Side-chain recognition in an antibody Fv designed against acyl carrier protein

The target is acyl carrier protein from Bacteroidota.

Target sequence: MTKEEVIKKVDAFLIDEFEIEADQIKPDANFKDDLEIESLDFVDIVVIIEREFGFKVKGEEMTHIRQLSDLYDYIEEQVKVHS

Starting design: VH: EVQLVESGGGLVQPGGSLRLSCAASGFPLRYVQINWVRQAPGKGLEWVGEIEGKKKKYTTHYAESVKGRFTISRDDSKNSLYLQMNSLKTEDTAVYYCARRPQPGGEHVPNERRKAPWGQGTTVTVSS VL: DIVMTQTPLSLSVTPGQPASISCKSSQSLLYSEGISLLNWVLQKPGQSPQRLIYEASNRFSGVPDRFSGSGSGTDFTLKISRVEAEDVGVYYCMQNLTPETFGQGTKLEIK

Here is the predicted structure of the unmutated complex.
């Protein structure tokens, strides 16, 4: 799965499942400040990631995710490791 | 296999009350807008009201015909919504549906991903 | 409220022939450039409504490609290239730019 495919899947579920506006989707968007996604919402994001990408997420790995590009990078790395 | 299932319909007399439920499965309900839509026997579809998702602070809106009598609420622990219907009138007789509004996404959300479930409905009959 | 007007209200079609339904809104349904929030819904006899088209021209998953939507702003069309027996029912256009409003419905029958 390419980085581009990861980005497309993540953008799609942020819009479809969290009602993020398409114009808010930027690599440097901050989850809390720009997207209004809080720590508790990451529980739901983890469920979606496991469904969409087929790997198990550990909660401590999510503590470093501050902006959207951090999430893209994390998922791309995890998909490579579990492929 | 996202799904919405309505329940709680029944027969009630004019002036009575009834509470409908809308249970969601396959997605967390709190993030998305859900609409209540009804269909009177032999009639078309009529919007009743909505509850916004978390991003819009769960704000509710109602059709003028039900404003002040109907209230939408949510219970996140059960992943469910409720439509509390008070002061029911015979014109409230209908099949009631809950339906998820798909967020506008254009090219960002591909067709195969678009999941906007529409429940199968629950029947409310308001009659003497 | 945005008023949705469908024409015709009733349509009788020979199997295998095309059908076309018009929907006009009292206000523009443009959400952003290229995105009009116009939907088409089919209610088959005895069933709950099912979604066909979103954002004017996009089919939901599982909808046959003989269904196509077109239009932008205020004028929209649903076309069925070859009507089949399973297509009978009532077709509604619906906008979701503001609190949802529906057209009156178009009843499609096979003759």
């Amino acid at each position: 799965m390419t980085k581009e495919e990861v980005i497309k899947k993540v953008d799609a579920f942020l819009i479809d499942e969290f009602e993020i506006e398409a114009d808010q989707i930027k690599p440097d968007a901050n989850f809390k400040d720009d997207l209004e996604i809080e720590s508790l919402d990451f529980v739901d994001i983890v469920v979606i990631i496991e469904r969409e990408f087929g790997f198990k997420v550990k909660g401590e790995e999510m503590t470093h995710i501050r902006q959207l590009s951090d999430l893209y990078d994390y998922i791309e790395e995890q998909v490579k490791v579990h492929s | 296999e996202v799904q919405l299932v309505e329940s709680g319909g029944g027969l009630v007399q004019p002036g009575g009350s009834l509470r409908l439920s809308c249970a969601a499965s396959g997605f967390p309900l709190r993030y998305v807008q859900i609409n209540w839509v009804r269909q009177a026997p032999g009639k078309g579809l009529e919007w009743v009201g909505e509850i916004e998702g978390k991003k819009k602070k769960y704000t509710t809106h109602y059709a003028e015909s039900v404003k002040g009598r109907f209230t939408i609420s949510r219970d996140d622990s059960k992943n469910s919504l409720y439509l509390q219907m008070n002061s029911l009138k015979t014109e409230d007789t209908a099949v009631y549906y809950c339906a998820r509004r798909p967020q506008p996404g254009g090219e960002h959300v591909p067709n195969e991903r678009r999941k906007a479930p529409w429940g199968q409905g629950t029947t409310v009959t308001v009659s003497s | 409220d945005i008023v949705m007007t469908q024409t015709p209200l009733s349509l009788s079609v020979t199997p295998g022939q095309p059908a076309s339904i018009s929907c006009k809104s009292s206000q523009s349904l443009l959400y952003s450039e290229g995105i009009s929030l116009l939907n088409w819904v089919l209610q088959k006899p005895g069933q709950s409504p099912q979604r066909l088209i979103y954002e004017a021209s996009n089919r939901f998953s599982g909808v046959p490609d003989r269904f196509s939507g077109s239009g932008s702003g205020t004028d929209f069309t649903l076309k069925i290239s070859r009507v089949e027996a399973e297509d009978v029912g009532v077709y509604y256009c619906m906008q979701n730019l503001t609190p949802e409003t529906f057209g009156q419905g178009t009843k499609l029958e096979i003759k």

All structures and outcomes described here are computed predictions, and none has been confirmed by experiment.

The first mutant carries heavy Gly53Arg in CDR-H2 (each chain is numbered sequentially), where the glycine only grazes target Glu19. Relative to the starting design, the first incumbent, the substitution makes the predicted interaction much weaker. The arginine lies against Glu19, hydrogen-bonds to its backbone and forms salt bridges with target Glu19 and Glu21, while heavy Lys54 loses its packing on target Asp41. The new contacts do not explain the loss, but the loop may need the small size or backbone freedom of glycine.

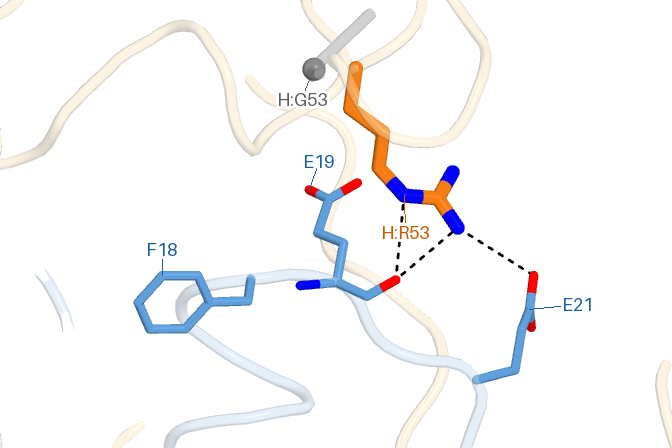
Heavy Gly53Arg beside target Phe18, Glu19 and Glu21, with the old side chain in gray, the new one in orange and target residues in blue. These views use one predicted model apiece and draw its polar contacts as dashes; the text goes by what most predictions agree on, which may be fewer bonds.

Light Pro99Leu replaces a CDR-L3 proline that has no lasting contact with the target. With this substitution, predicted binding stays about the same. Leucine does not engage the target either, which probably explains the indifference, and the proline remains.

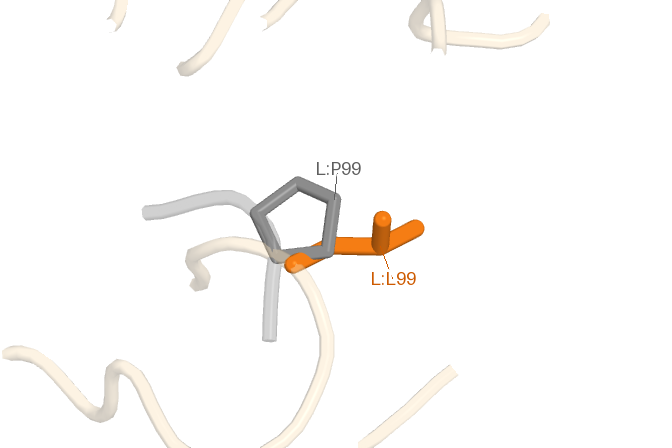
Light Pro99Leu, with no target residue near enough to be drawn.

Heavy His108Arg alters a CDR-H3 residue that rests on target Ile15 and Ala22. The predicted consequence is strengthened binding, and this mutant becomes the incumbent. Arginine keeps the Ile15 contact, reaches target Ile25, hydrogen-bonds to the Ala22 backbone and forms a salt bridge with target Asp11. Its long aliphatic stem and charged tip appear to suit a hydrophobic patch bordered by an acid.

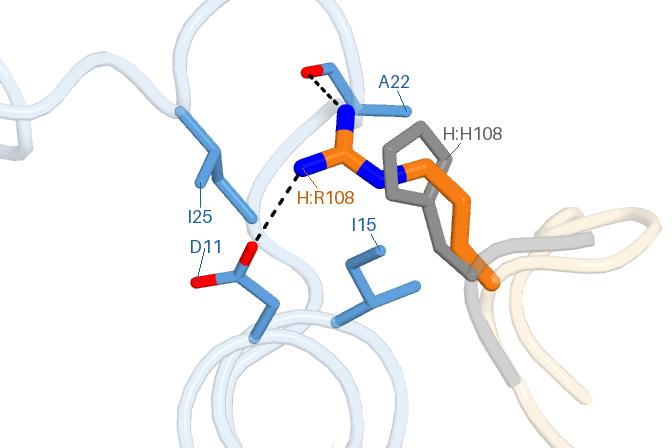
Heavy His108Arg with target Asp11, Ile15, Ala22 and Ile25.

Heavy Tyr31Val + Lys54Ala changes two loops. The CDR-H1 tyrosine packs against target Phe18, Asp41 and Asp44 and hydrogen-bonds to the aspartates, while the CDR-H2 lysine lies against Asp41 in a salt bridge. Compared with the incumbent, the pair makes the modelled interaction much weaker, and the mutant cannot be placed reliably on the target. Loss of the polar grip around Asp41 is a plausible cause, although the two effects cannot be separated.

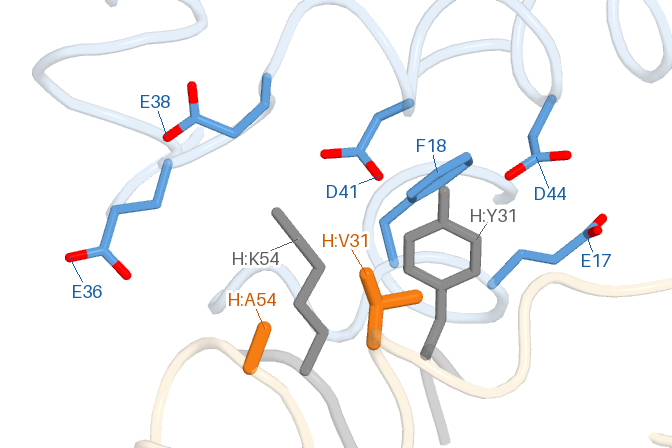
Heavy Tyr31Val + Lys54Ala with target residues including Phe18, Glu38, Asp41 and Asp44.

Heavy Arg100Gly removes a CDR-H3 side chain that holds target Asp16 through a salt bridge and a hydrogen bond to its backbone. When this substitution is made, predicted binding falls sharply. No dependable binding geometry emerges. Glycine may both remove an anchor and loosen the loop.

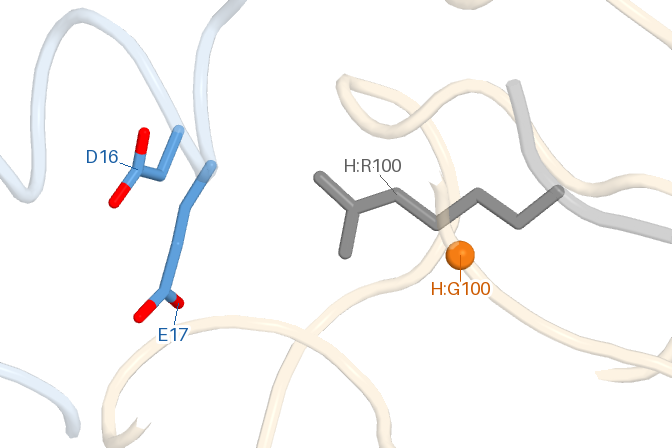
Heavy Arg100Gly with target Asp16 and Glu17.

In heavy Lys55Gln + Arg114Ser, the outgoing CDR-H2 lysine touches target Ile20, hydrogen-bonds to Gln24 and pairs with Glu36, whereas the CDR-H3 arginine merely brushes target Asp16. The computed consequence is stronger binding, and both substitutions pass into the incumbent. Glutamine retains the Ile20 contact and hydrogen-bonds to the backbone of target Leu35, while serine makes no persistent contact. Heavy Lys57 takes over the salt bridge to Glu36, and heavy Glu52 no longer sits near the like charge of target Glu19. This rearrangement of charges may account for the gain, but neither substitution can be credited alone.

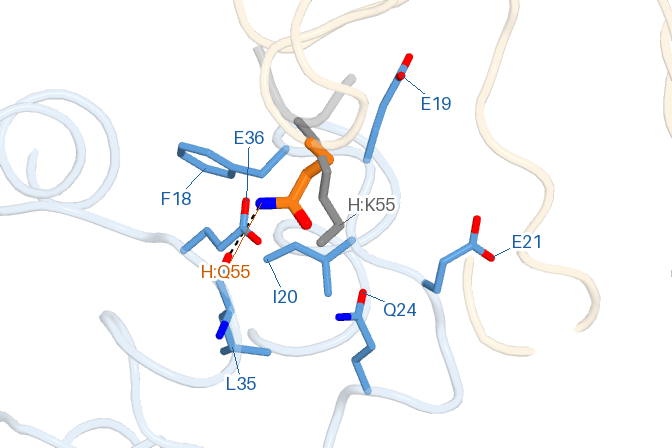
Heavy Lys55Gln with target residues including Ile20, Gln24, Leu35 and Glu36.

Heavy Arg100Tyr returns to the arginine that binds the side chain and backbone of target Asp16, and that now also pairs with target Glu19. Relative to the incumbent, it makes the predicted interaction far weaker, and the geometry of the complex is uncertain. Since neither glycine nor a bulky aromatic residue can stand in, the position probably depends on arginine's charge and hydrogen bonding.

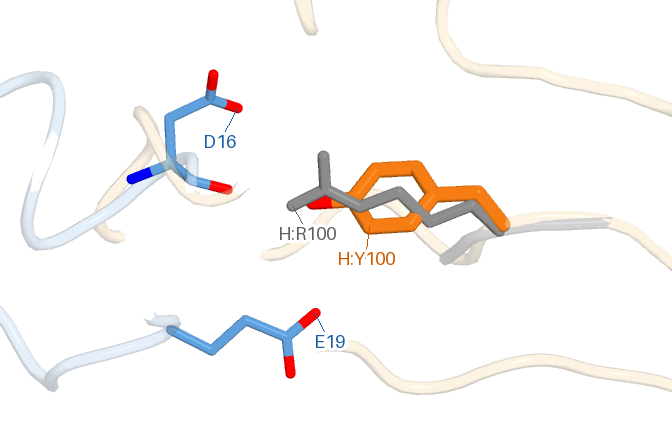
Heavy Arg100Tyr, laid onto the incumbent's pose, with target Asp16 and Glu19.

Heavy Pro28Phe replaces a CDR-H1 proline that leans on target Asp44. With phenylalanine here, predicted binding goes up, and the substitution is carried forward. The ring keeps the Asp44 contact and extends along the target helix to Val47 and Ile48. Covering these hydrophobic side chains seems to outweigh changes elsewhere: heavy Glu52 again approaches target Glu19, and packing is lost between heavy Arg108 and target Ala22 and between heavy Val109 and target Asp16.

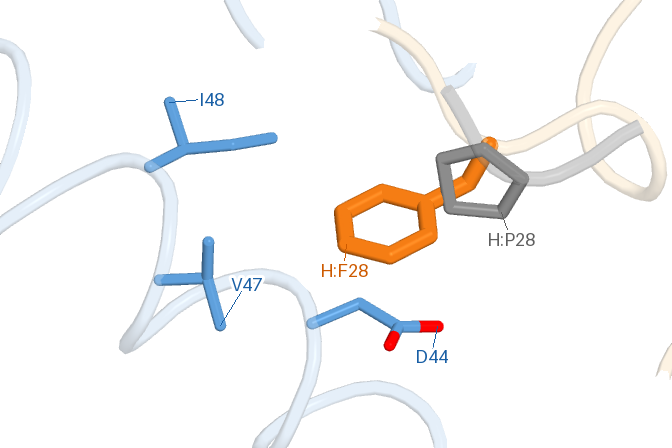
Heavy Pro28Phe with target Asp44, Val47 and Ile48.

Heavy Gln103His alters a CDR-H3 residue that lies against target Ile15 and Glu19 and hydrogen-bonds to the Glu19 backbone. The predicted consequence is preserved binding, so the incumbent stands. Histidine reproduces these contacts and adds a hydrogen bond to target Glu21, and heavy Arg108 regains its packing on target Ala22. The extra bond may do little more than repay the cost of displacing water.

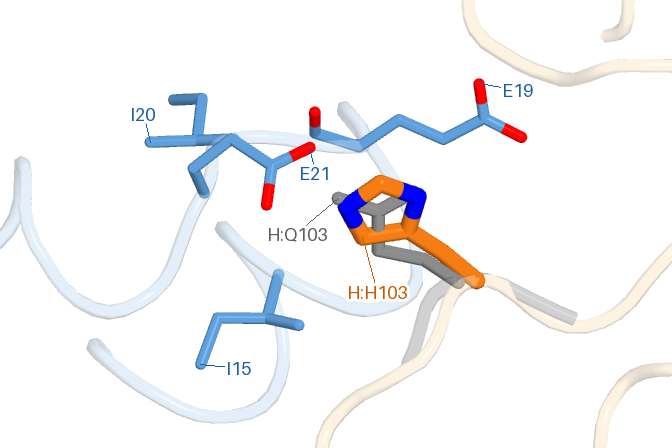
Heavy Gln103His with target Ile15, Glu19, Ile20 and Glu21.

Heavy Tyr31His exchanges the ring that contacts target Phe18 and both packs against and hydrogen-bonds to Asp41 and Asp44. Against the incumbent, it makes the modelled interaction weaker. Histidine still touches Phe18 and Asp41 and bonds to Asp44, and heavy Val32 gains a contact with target Glu17. The Asp41 hydrogen bond and the Asp44 packing are gone, however, suggesting that the shorter side chain cannot span the site.

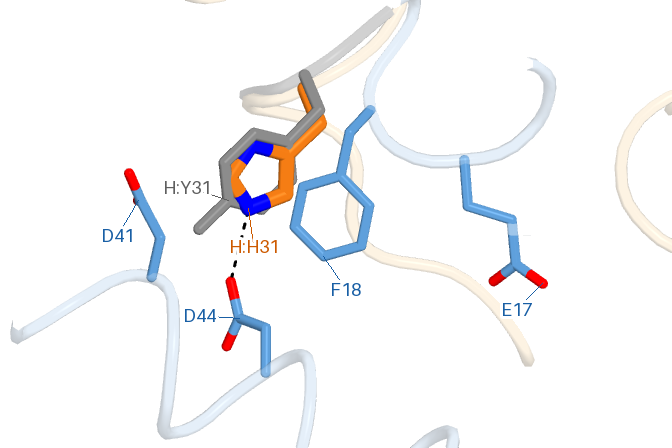
Heavy Tyr31His with target Glu17, Phe18, Asp41 and Asp44.

Heavy Gln55Arg + Arg113Asn replaces the glutamine that meets target Ile20 and the Leu35 backbone, together with a CDR-H3 arginine. The latter rests on target Ala12 and Phe13 and pairs with target Asp16, Glu17 and Glu52, close to the like charge of target Arg51. When both substitutions are made, predicted binding stays put, and neither is kept. Heavy Arg55 retains the glutamine's contacts and adds target Glu19 and Gln24, while heavy Asn113 only skims Asp16. Heavy Arg100 and Lys115 gain contacts with Asp16, but heavy Lys54 and Lys57 release target Glu36. Gains and losses may cancel.

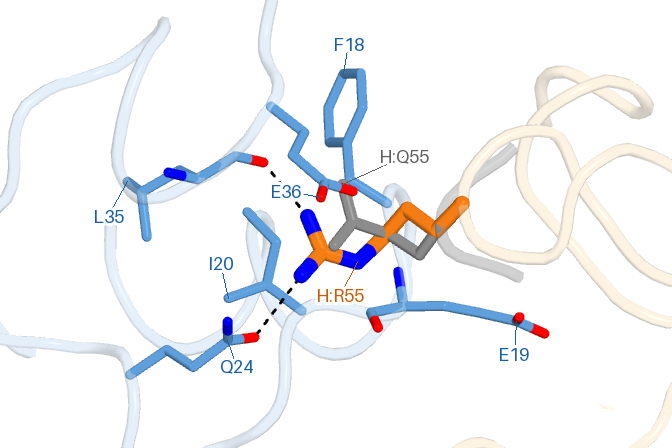
Heavy Gln55Arg in the double mutant, with target residues including Glu19, Ile20, Gln24 and Leu35.

Heavy Gln55Arg alone changes the same glutamine beside target Ile20 and Leu35. The computed consequence is essentially unchanged binding, and glutamine stays. Arginine adds a hydrogen bond to target Gln24, but heavy Lys54 and Lys57 again lose their bonds to target Glu36, apparently an even trade. Comparison with the double mutant suggests that heavy Arg113, for all its contacts, contributes little net benefit, at least alongside heavy Arg55.

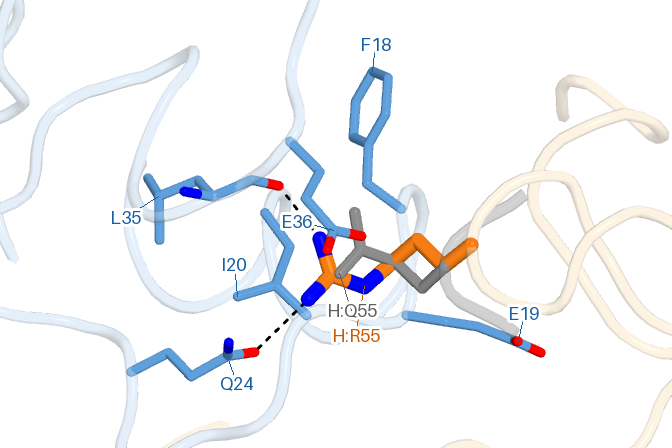
Heavy Gln55Arg with target residues including Ile20, Gln24, Leu35 and Glu36.

Heavy Arg30Lys alters a CDR-H1 residue that forms a salt bridge with target Asp41. Relative to the incumbent, it makes the predicted interaction neither stronger nor weaker, and it is not retained. Lysine forms the same bridge, so either positive group seems adequate.

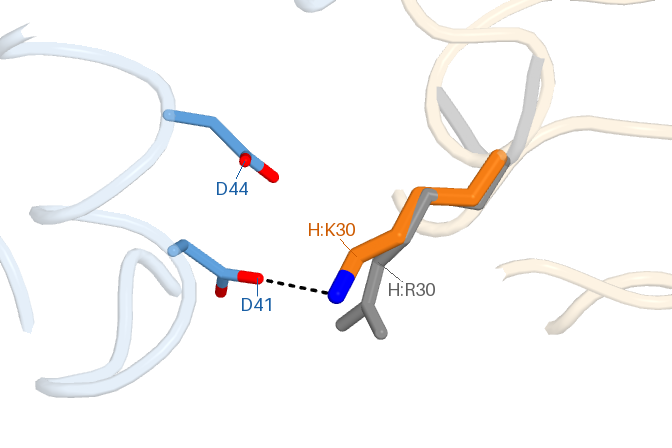
Heavy Arg30Lys with target Asp41 and Asp44.

Heavy Pro104Ile replaces a CDR-H3 proline in glancing contact with target Ile15. With this substitution, modelled binding holds level, leaving the incumbent in place. Isoleucine is equally peripheral, but neighboring heavy Gln103 loses its hold on target Ile15 and Glu19. Those glutamine contacts may therefore be worth little.

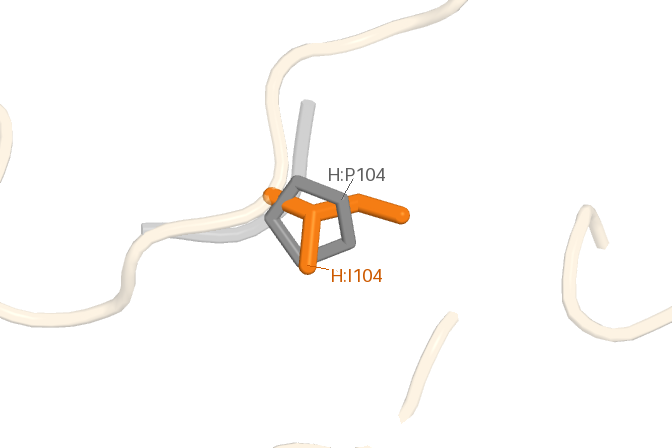
Heavy Pro104Ile, with no target residue close enough to be shown.

Heavy Tyr31Phe removes the hydroxyl from the tyrosine that sits against target Phe18 and hydrogen-bonds to Asp41 and Asp44. The predicted consequence is greatly weakened binding. Phenylalanine preserves the ring's packing but not the hydrogen bonds, and heavy Lys54 no longer packs against Asp41. A ring beside these carboxylates apparently needs a hydrogen-bond donor, which fits the milder loss with histidine and the large loss in the valine-containing double mutant.

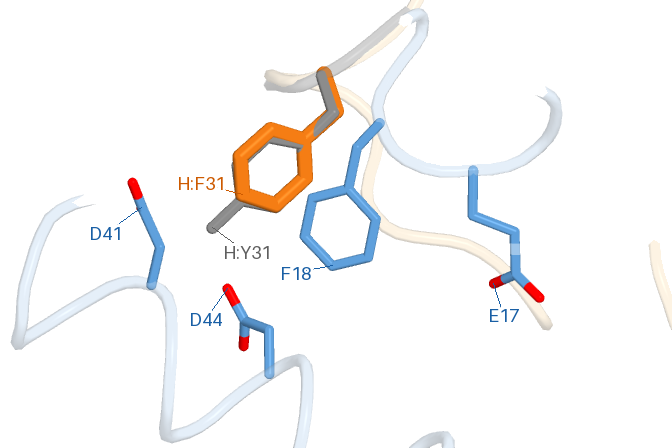
Heavy Tyr31Phe with target Glu17, Phe18, Asp41 and Asp44.

The best design overall carries heavy Pro28Phe + Lys55Gln + His108Arg + Arg114Ser and is predicted to bind far better than the starting design.

Final design: VH: EVQLVESGGGLVQPGGSLRLSCAASGFFLRYVQINWVRQAPGKGLEWVGEIEGKQKKYTTHYAESVKGRFTISRDDSKNSLYLQMNSLKTEDTAVYYCARRPQPGGERVPNERSKAPWGQGTTVTVSS VL: DIVMTQTPLSLSVTPGQPASISCKSSQSLLYSEGISLLNWVLQKPGQSPQRLIYEASNRFSGVPDRFSGSGSGTDFTLKISRVEAEDVGVYYCMQNLTPETFGQGTKLEIK

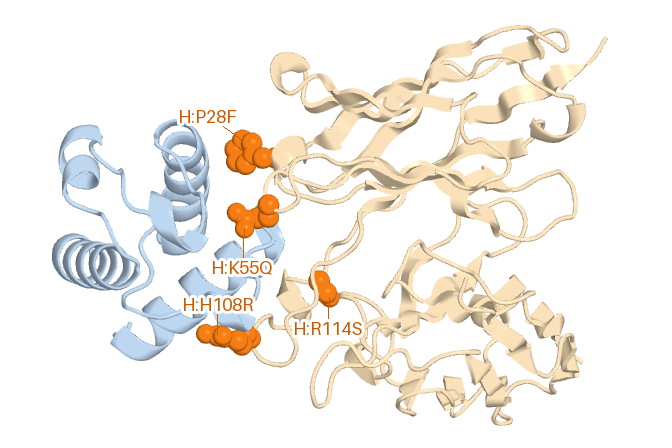
The final complex, with the target in pale blue, the binder in pale orange and the substituted side chains as orange spheres.

The predictions favor a binder that meets this acidic surface with well-placed positive charges and hydrogen-bond donors, almost all from the heavy chain, while covering the hydrophobic patches among the acids. The apparent anchors are tyrosine at heavy 31, bonded to target Asp41 and Asp44, and arginine at heavy 100, holding target Asp16. Phenylalanine at heavy 28 suits target Val47 and Ile48, and arginine at heavy 108 spans target Ile15, Ile25 and Asp11. Glutamine at heavy 55 and serine at heavy 114 are favored as a pair, although arginine does about as well at 55, and heavy 30 accepts arginine or lysine.

The predictions disfavor removing the hydroxyl or shortening the side chain at heavy 31, giving up the arginine at heavy 100, and placing arginine at heavy Gly53. Extra positive charge and extra polar contacts do not by themselves improve modelled binding. They appear to help only where they fit without costing neighboring residues their own contacts.